Target, 6-carboxy-5,6,7,8-tetrahydropterin synthase from Chlorobiales: MRKEPVKTELCLKFEFCASHSLSVREEPHEHLWRVSVSLSGEIQHGMIVNLPDVRQAFEAVLAPLRHSFLNENPILPSDAQATPTCETLSAFLFNAFDECLTKAFKPQNPTVQLGSVEVAICEPTGFEWGSVKRTRA

Starting nanobody (VHH): QVQLVESGGGLVQAGGTLKLSCAASGSTFNPSIMAWYRQAPGKQRELVASINKNGETYYADSVKGRFTISKDNAENTLYLRMNSLKPEDTAVYYCKAFASSGGRLHYYWGQGTQVTVSS

This is the structural model for those sequences.
């Protein structure tokens, strides 16, 4: 009996602190943000991609966001600067990670593909208030 | 380092007008949000009015229609024009600013200016 193909995902998790403002009625405030990324691809030489390498590359995408005021962070597109939310950040990060993956990792493994990016907004204690997951259709 | 200095406070009779100024030092200071707060004796500090880079404004209900917040970006100066002043407007008025510096958000307070409205 033939078994269904097994799909393998590499899951990566990141955190960063950054501040935002959504209303002139309240002071800007800092949040903990969590980012979960899934990649898929065929296993080549025991891995989809080298985990330390892909972590380092994605950290380089996140580094300009750390400890910044998102509403005035020039790395973000204008819609994300205007409303820095889980929705706009997940859209930005999906595109940024997808571009990073295509340029730096697809030459070694053409089957590798970004599956999803999830952005969560958290209290300083780490309690997750909510999240948005952006998934490749 | 950024400093905020308020001026324009003083003694005024009820129904009178005052214009507060908050001057910011530093040629590269470009605040994202600036605000006026006030604190009456024995009371908590409260937000009076705020303005952001886009010119959007907020006013507390107690001052709406009487006070006007404005900003002169060329002079890095925040204003509060206070009309139809009442004794309950008596307080120390503070300027507050939120600005990015080195990519990080910073908060700045002025030292305050006294407004006293006599009946």
């Amino acid at each position: 009996m033939r078994k269904e193909p097994v799909k393998t995902e590499l899951c990566l998790k990141f955190e960063f602190c950054a501040s935002h403002s959504l209303s002139v009625r309240e002071e800007p405030h800092e949040h903990l943000w969590r980012v979960s990324v899934s990649l898929s691809g065929e296993i080549q030489h025991g891995m989809i991609v080298n985990l330390p390498d892909v972590r380092q590359a994605f950290e380089a995408v996140l580094a300009p966001l750390r400890h910044s005021f998102l509403n005035e962070n020039p790395i973000l597109p204008s819609d994300a600067q205007a409303t820095p939310t889980c929705e706009t950040l997940s859209a930005f990060l999906f595109n940024a990670f997808d571009e990073c993956l295509t340029k730096a990792f697809k030459p070694q493994n053409p089957t590798v593909q970004l599956g999803s990016v999830e952005v969560a907004i958290c209290e300083p204690t780490g309690f997750e208030w909510g999240s948005v997951k952006r998934t490749r259709a | 380092q950024v400093q905020l200095v308020e001026s324009g406070g003083g003694l005024v009779q009820a129904g009178g007008t005052l214009k507060l100024s908050c001057a910011a030092s530093g040629s590269t200071f470009n605040p994202s949000i600036m605000a006026w707060y006030r604190q009456a004796p024995g009371k908590q500090r409260e937000l009076v009015a705020s303005i952001n880079k886009n010119g959007e404004t907020y006013y507390a209900d107690s001052v709406k229609g009487r006070f006007t917040i404005s900003k002169d970006n060329a002079e890095n100066t925040l204003y509060l024009r206070m009309n139809s002043l009442k004794p309950e407007d008596t307080a120390v008025y503070y300027c507050k600013a939120f600005a990015s510096s080195g990519g990080r958000l910073h908060y700045y307070w002025g030292q305050g200016t006294q407004v006293t409205v006599s009946s």

The site consisted mainly of two loop regions of the target, V24-R25-E26-E27-P28 and H67-S68-F69 with nearby E72, plus S19 on a strand. Numbering runs sequentially along each chain rather than following an antibody scheme. All structures and binding effects here were computed, not measured. Each trial made replacements in the nanobody and was compared with the incumbent, the best design up to that point.

Trial 1 made Y58→Q in CDR2, where the tyrosine lay against the target's V24 and R25. The replacement was predicted to be severely damaging. No reliable binding arrangement emerged, so the new contacts were unknown. A flexible, neutral amide probably covered those residues less well than the ring and offered little in exchange.

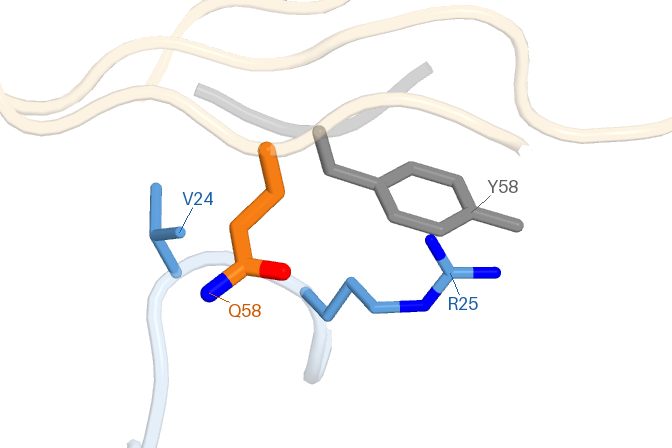
Y58→Q beside the target's V24 and R25, with the old side chain in gray, the new one in orange and target residues in blue. Dashes in these pictures mark polar contacts in a single prediction; some don't hold up in repeat predictions, and the text doesn't count them.

Trial 2 combined F98→T, L105→D and Y107→W in CDR3. F98 had rested on the target's E27 and P28, L105 on its P28 and F69, and Y107 had no steady partner. The set was expected to reduce affinity greatly, and the complex could not be modelled with confidence. Putting polar groups in place of both hydrophobic side chains around the target's P28 was a plausible cause, though no replacement was tested alone.

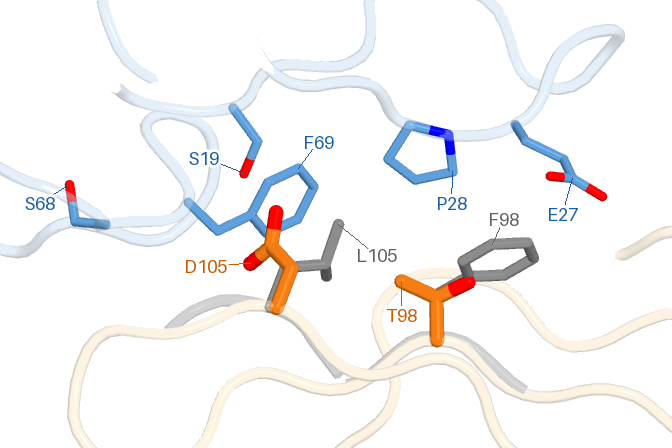
L105→D and F98→T, laid onto the earlier design's pose, near the target's E27, P28 and F69.

Trial 3 tried S100→T in CDR3, at a serine that hydrogen-bonded to the target's E72. This was predicted to be advantageous, and the variant became the incumbent. Threonine kept the hydrogen bond and also made close contact with the target's F69 and E72. Its extra methyl group likely added buried surface without sacrificing the hydroxyl.

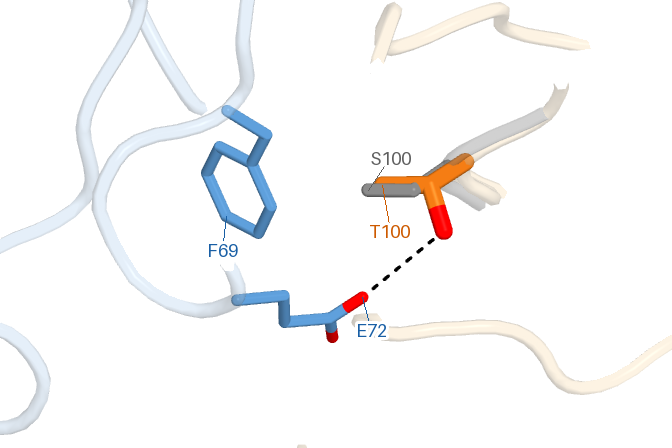
S100→T with the target's F69 and E72.

Trial 4 brought together I33→Y in CDR1 with T57→I and Y58→D in CDR2. I33 had touched the target's P28, T57 only grazed its V24, and Y58 covered its V24 and R25. The combination was expected to enhance affinity greatly, and all three replacements were carried into the new incumbent.

Y33 stretched across the target's V24, E26, E27 and P28 and hydrogen-bonded to the V24 backbone. D58 formed a salt bridge with the target's R25, while I57 remained peripheral. The nanobody's E56 and K96 also gained close contact with the target's V24 and E27, respectively. The broad tyrosine contact and the charge pair both looked helpful, but the trial could not divide the credit.

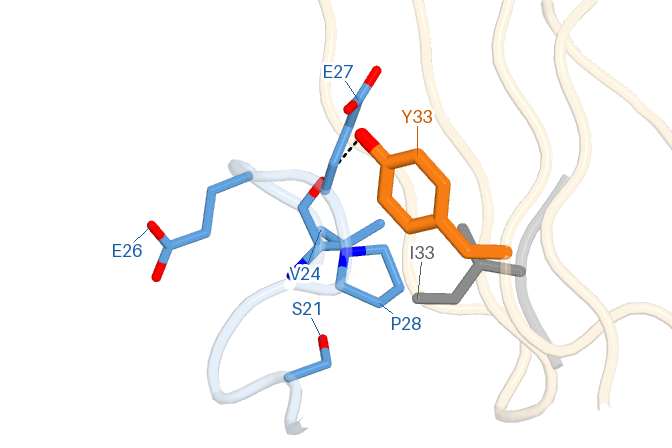
I33→Y with the target's V24, E26, E27 and P28.

Trial 5 made Y33→L, S50→T and F98→S. Y33 had spanned the target's V24–P28 loop, S50 in CDR2 had hydrogen-bonded to that loop's V24 backbone, and F98 had leaned on its E27 and P28. A large reduction in affinity was expected. T50 kept its bond, and the nanobody's Y107 gained one to the target's P28 backbone, but L33 and S98 only skimmed the loop. Losing both aromatic rings probably left it poorly covered.

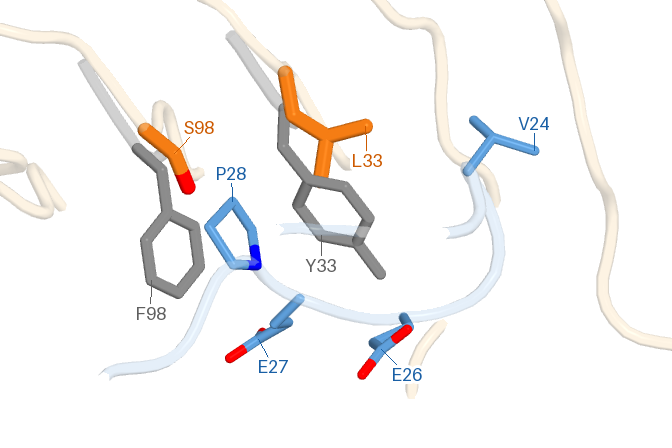
Y33→L and F98→S near the target's V24, E26, E27 and P28.

Trial 6 tested F98→Q alone, exchanging the ring that sat against the target's E27 and P28. It was predicted to be highly damaging, with no dependable model of the complex. Aromatic faces often pair well with proline rings, and glutamine presumably could not supply that flat, nonpolar surface.

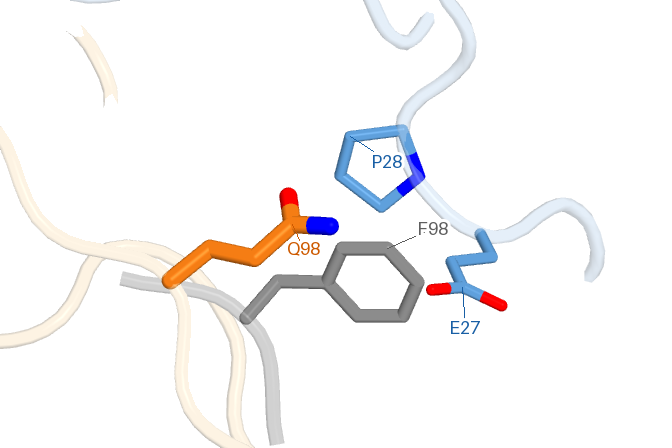
F98→Q beside the target's E27 and P28.

Trial 7 introduced Y33→R, where tyrosine contacted the target's V24, E26, E27 and P28 and bonded to the V24 backbone. The replacement was expected to reduce affinity. Arginine preserved the hydrogen bond but lay against E27 only, with no salt bridge despite the target's nearby glutamates. This suggested that broad coverage of the loop mattered beyond the hydrogen bond itself.

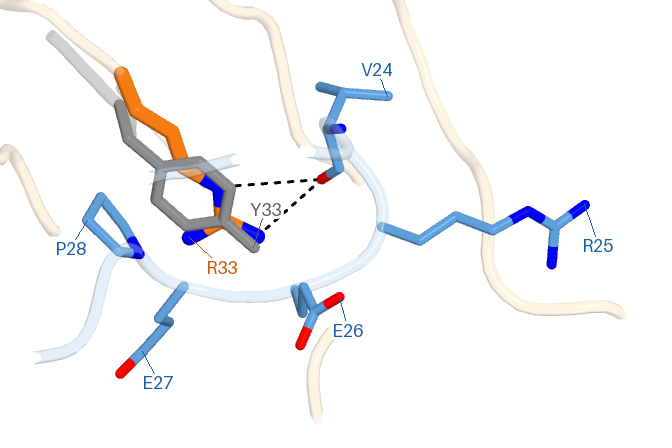
Y33→R along the target's loop from V24 to P28.

Trial 8 combined Y33→W, N52→D and D58→Y. Y33 had covered the target's V24–P28 loop, N52 in CDR2 had touched its V24, and D58 had paired with its R25. Together they were predicted to be tolerated, with essentially no change, so the incumbent stayed.

W33 kept the tyrosine's contacts and added a hydrogen bond to the target's E26 backbone. D52 still touched V24, and Y58 traded the salt bridge for contact with the target's V24 and R25. Another large aromatic seemed to suit position 33, although gains and losses could have cancelled.

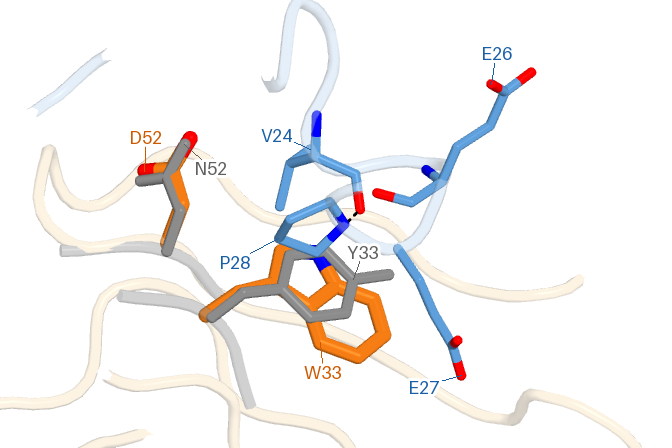
Y33→W and N52→D with the target's V24, E26, E27 and P28.

In trial 9 the replacements were N30→I, Y33→R and E56→N. N30 in CDR1 had no lasting target contact, Y33 lay across the target's V24–P28 loop, and E56 in CDR2 touched its V24. This set was predicted to be very damaging. R33 again kept only the target's V24 backbone bond and E27 contact, I30 found no partner, and N56 still met V24. The contacts did not explain why it fared worse than Y33→R alone.

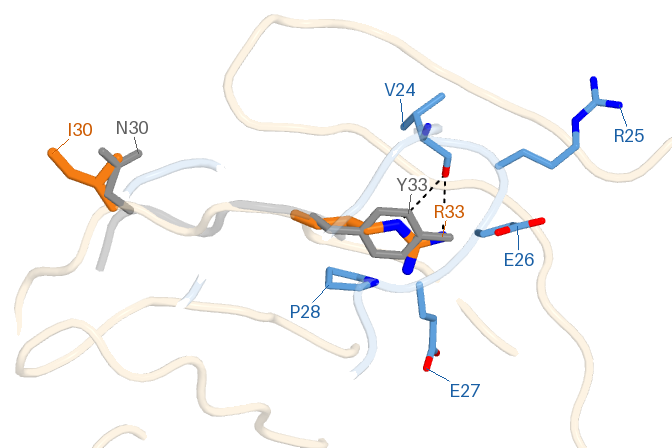
Y33→R and N30→I with the target's V24 to P28 loop.

Trial 10 made E56→Q at the glutamate resting against the target's V24. The replacement was predicted to be tolerated, without a gain that would displace the incumbent. Glutamine made the same contact, suggesting that the negative charge contributed little beside this nonpolar residue.

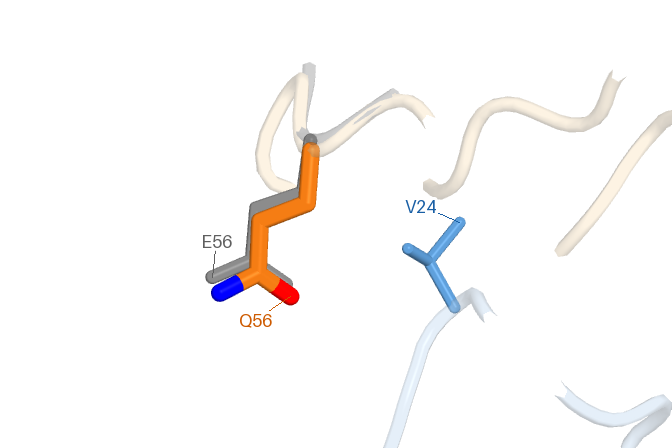
E56→Q next to the target's V24.

Trial 11 tried K53→R in CDR2, where lysine formed a salt bridge with the target's E72. Affinity was expected to stay about the same, and the incumbent kept its lysine. Arginine formed the bridge too, so either long, positive side chain appeared adequate.

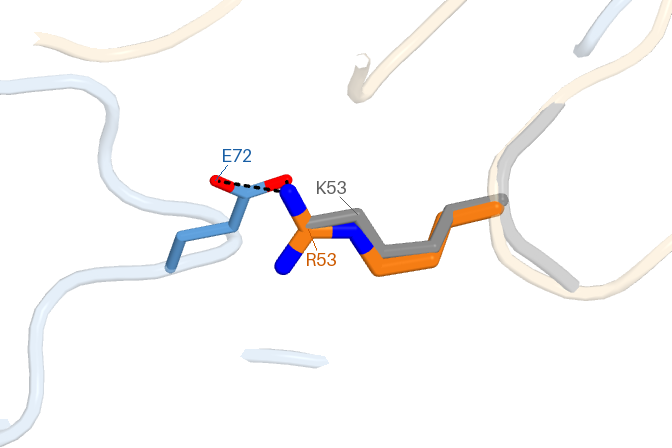
K53→R with the target's E72.

Trial 12 made F98→K, replacing the phenylalanine that met the target's E27 and P28. A steep fall in affinity was expected, and no trustworthy placement of the nanobody was found. Lysine might seem a natural partner for the target's E27, but the nanobody's K96 already paired with it. As with glutamine, the likely problem was losing the ring against the target's P28.

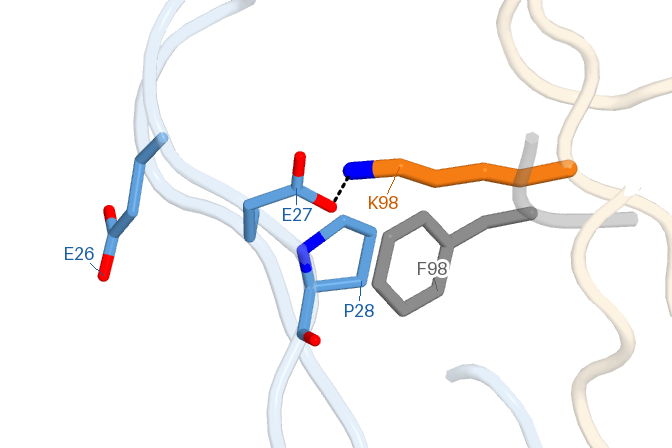
F98→K near the target's E26, E27 and P28.

Trial 13 combined S32→R, N52→M and F98→V. S32 in CDR1 had touched the target's F69 and hydrogen-bonded to its E72, N52 had contacted its V24, and F98 its E27 and P28. The combination was predicted to be severely damaging, leaving the binding geometry uncertain. Removing F98 could have been enough, given the earlier single replacements, so little could be inferred about R32 or M52.

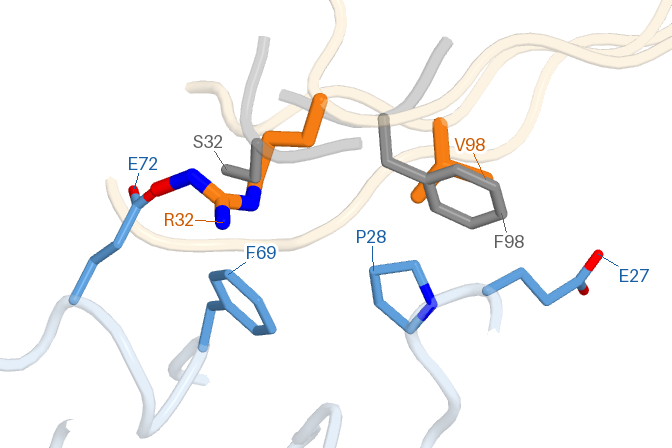
S32→R and F98→V with the target's E27, P28, F69 and E72.

Trial 14 tested I51→V in CDR2, at a residue in only glancing contact with the target's V24. It was predicted to be tolerated, with no clear difference, and was not carried forward. Valine was just as peripheral, which probably explained why losing one carbon mattered so little.

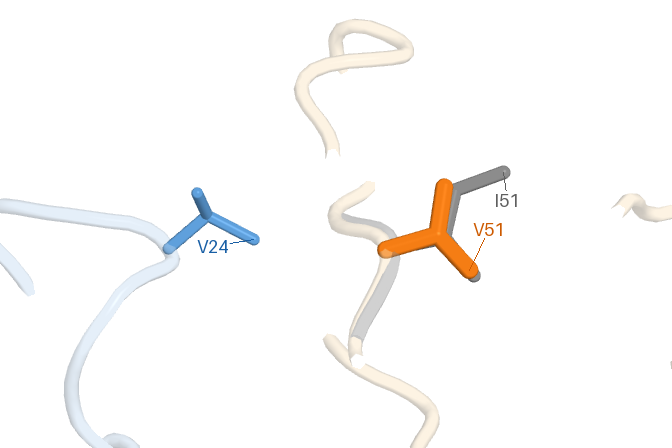
I51→V near the target's V24.

Trial 15 made S32→Y, D58→W and L105→V. S32 had engaged the target's F69 and E72, D58 its R25, and L105 its P28 and F69. These replacements were expected to reduce affinity.

Y32 touched the target's F69 and E72 without the hydrogen bond, W58 lay on its V24 and R25 without a salt bridge, and V105 contacted its S68 and F69 but no longer P28. The nanobody's F98 exchanged contact with E27 for F69, and its Y33 and G103 lost their bonds to the target's V24 and F69 backbones. Such scattered changes suggested a shifted interface, with no single replacement identifiable as the cause.

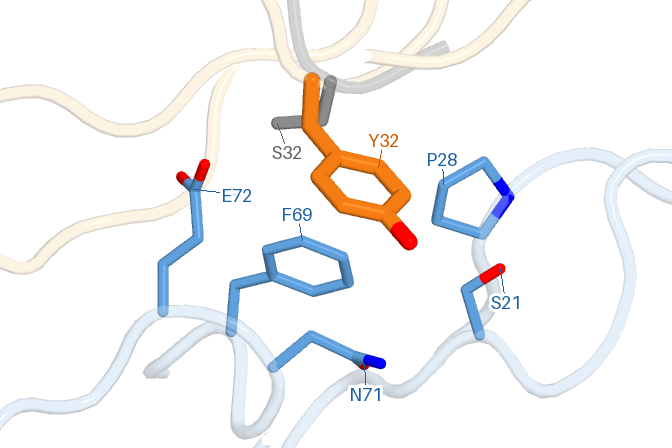
S32→Y with the target's P28, F69, N71 and E72.

Trial 16 introduced D58→R at the aspartate salt-bridged to the target's R25. The prediction was that this would be strongly damaging. R58 still touched R25 and hydrogen-bonded to its backbone, but two positive charges now sat close together, and the nanobody's Y33 lost its bond to the target's V24. Repulsion probably outweighed the new hydrogen bond and disturbed the neighboring contact.

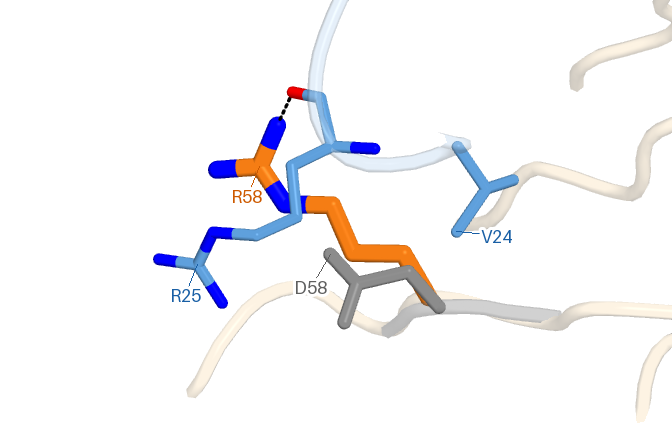
D58→R beside the target's V24 and R25.

Trial 17 combined I57→V, F98→L and L105→I. I57 had brushed the target's V24, while F98 and L105 flanked its P28, also reaching its E27 and F69, respectively. The set was expected to reduce affinity sharply, and no convincing complex was obtained. All three side chains remained hydrophobic, so shape probably mattered. The missing ring at position 98 was the leading suspect, though I105 or V57 could have contributed.

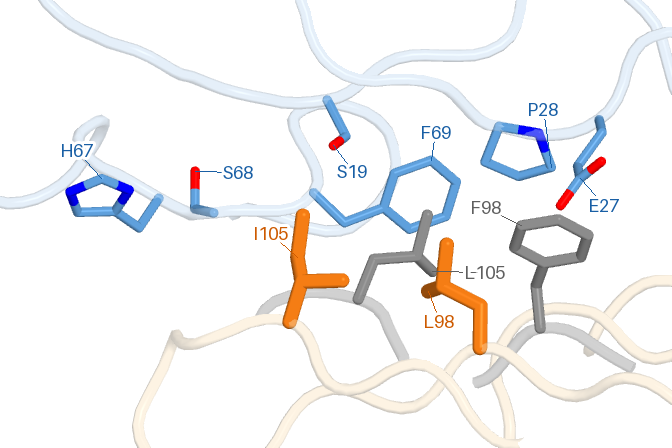
L105→I and F98→L with the target's E27, P28, S68 and F69.

Trial 18 made S32→E, E56→N and I57→F. S32 had touched the target's F69 and bonded to its E72, E56 had rested on its V24, and I57 had just reached that valine. The combination was predicted to be damaging.

E32 contacted the target's F69 and E72, but the hydrogen bond gave way to neighboring negative charges. N56 and F57 made much the same contacts as their predecessors. The nanobody's L105 gained contact with the target's S19, while Y33 lost its bond to the V24 backbone. Repulsion at E72 was a plausible but unisolated cause.

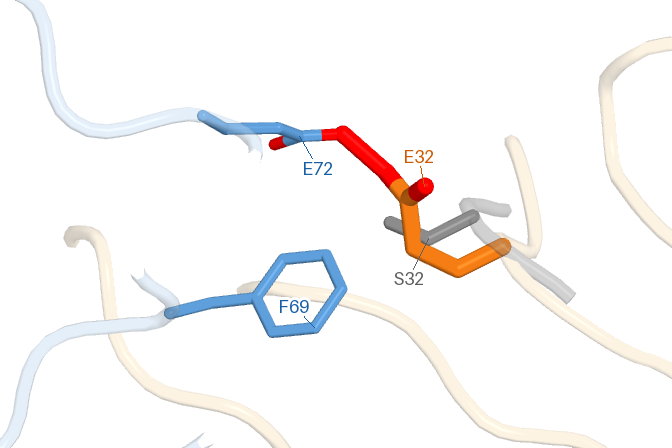
S32→E with the target's F69 and E72.

The best design overall was the incumbent from trial 4, carrying I33→Y, T57→I, Y58→D and S100→T. Its interface was modelled with confidence, and its predicted affinity was far better than that of the start.

Final nanobody: QVQLVESGGGLVQAGGTLKLSCAASGSTFNPSYMAWYRQAPGKQRELVASINKNGEIDYADSVKGRFTISKDNAENTLYLRMNSLKPEDTAVYYCKAFATSGGRLHYYWGQGTQVTVSS

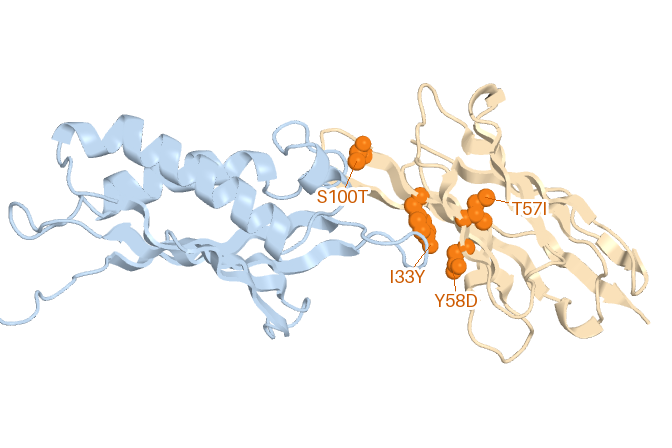
The whole final complex, with the target in pale blue, the nanobody in pale orange and side chains that differ from the start as orange spheres.

For the target's V24–P28 loop, the predictions favored aromatic cover. Nanobody position 33 did best with a large ring that could also hydrogen-bond to the backbone, either tyrosine or, in one combination, tryptophan. Position 98 favored phenylalanine against the target's E27 and P28, and every variant lacking it was predicted to be much worse. Position 58 suited aspartate opposite the target's R25, with tyrosine a possible alternative.

Around the target's F69 and E72, the predictions favored small hydroxyl side chains, S32 and especially T100, with lysine or arginine at nanobody position 53. The best design also retained L105 against the target's P28 and F69, although that position was never varied alone. Its unvaried contacts included Y37 and K96 with the target's E27, G103 with the F69 backbone, and R104 with H67.

Nanobody positions 51 and 56 accepted conservative replacements. The predictions argued against giving up the ring at 33 or 98, against glutamine or arginine at 58, and, less conclusively, against bulky or acidic side chains at 32.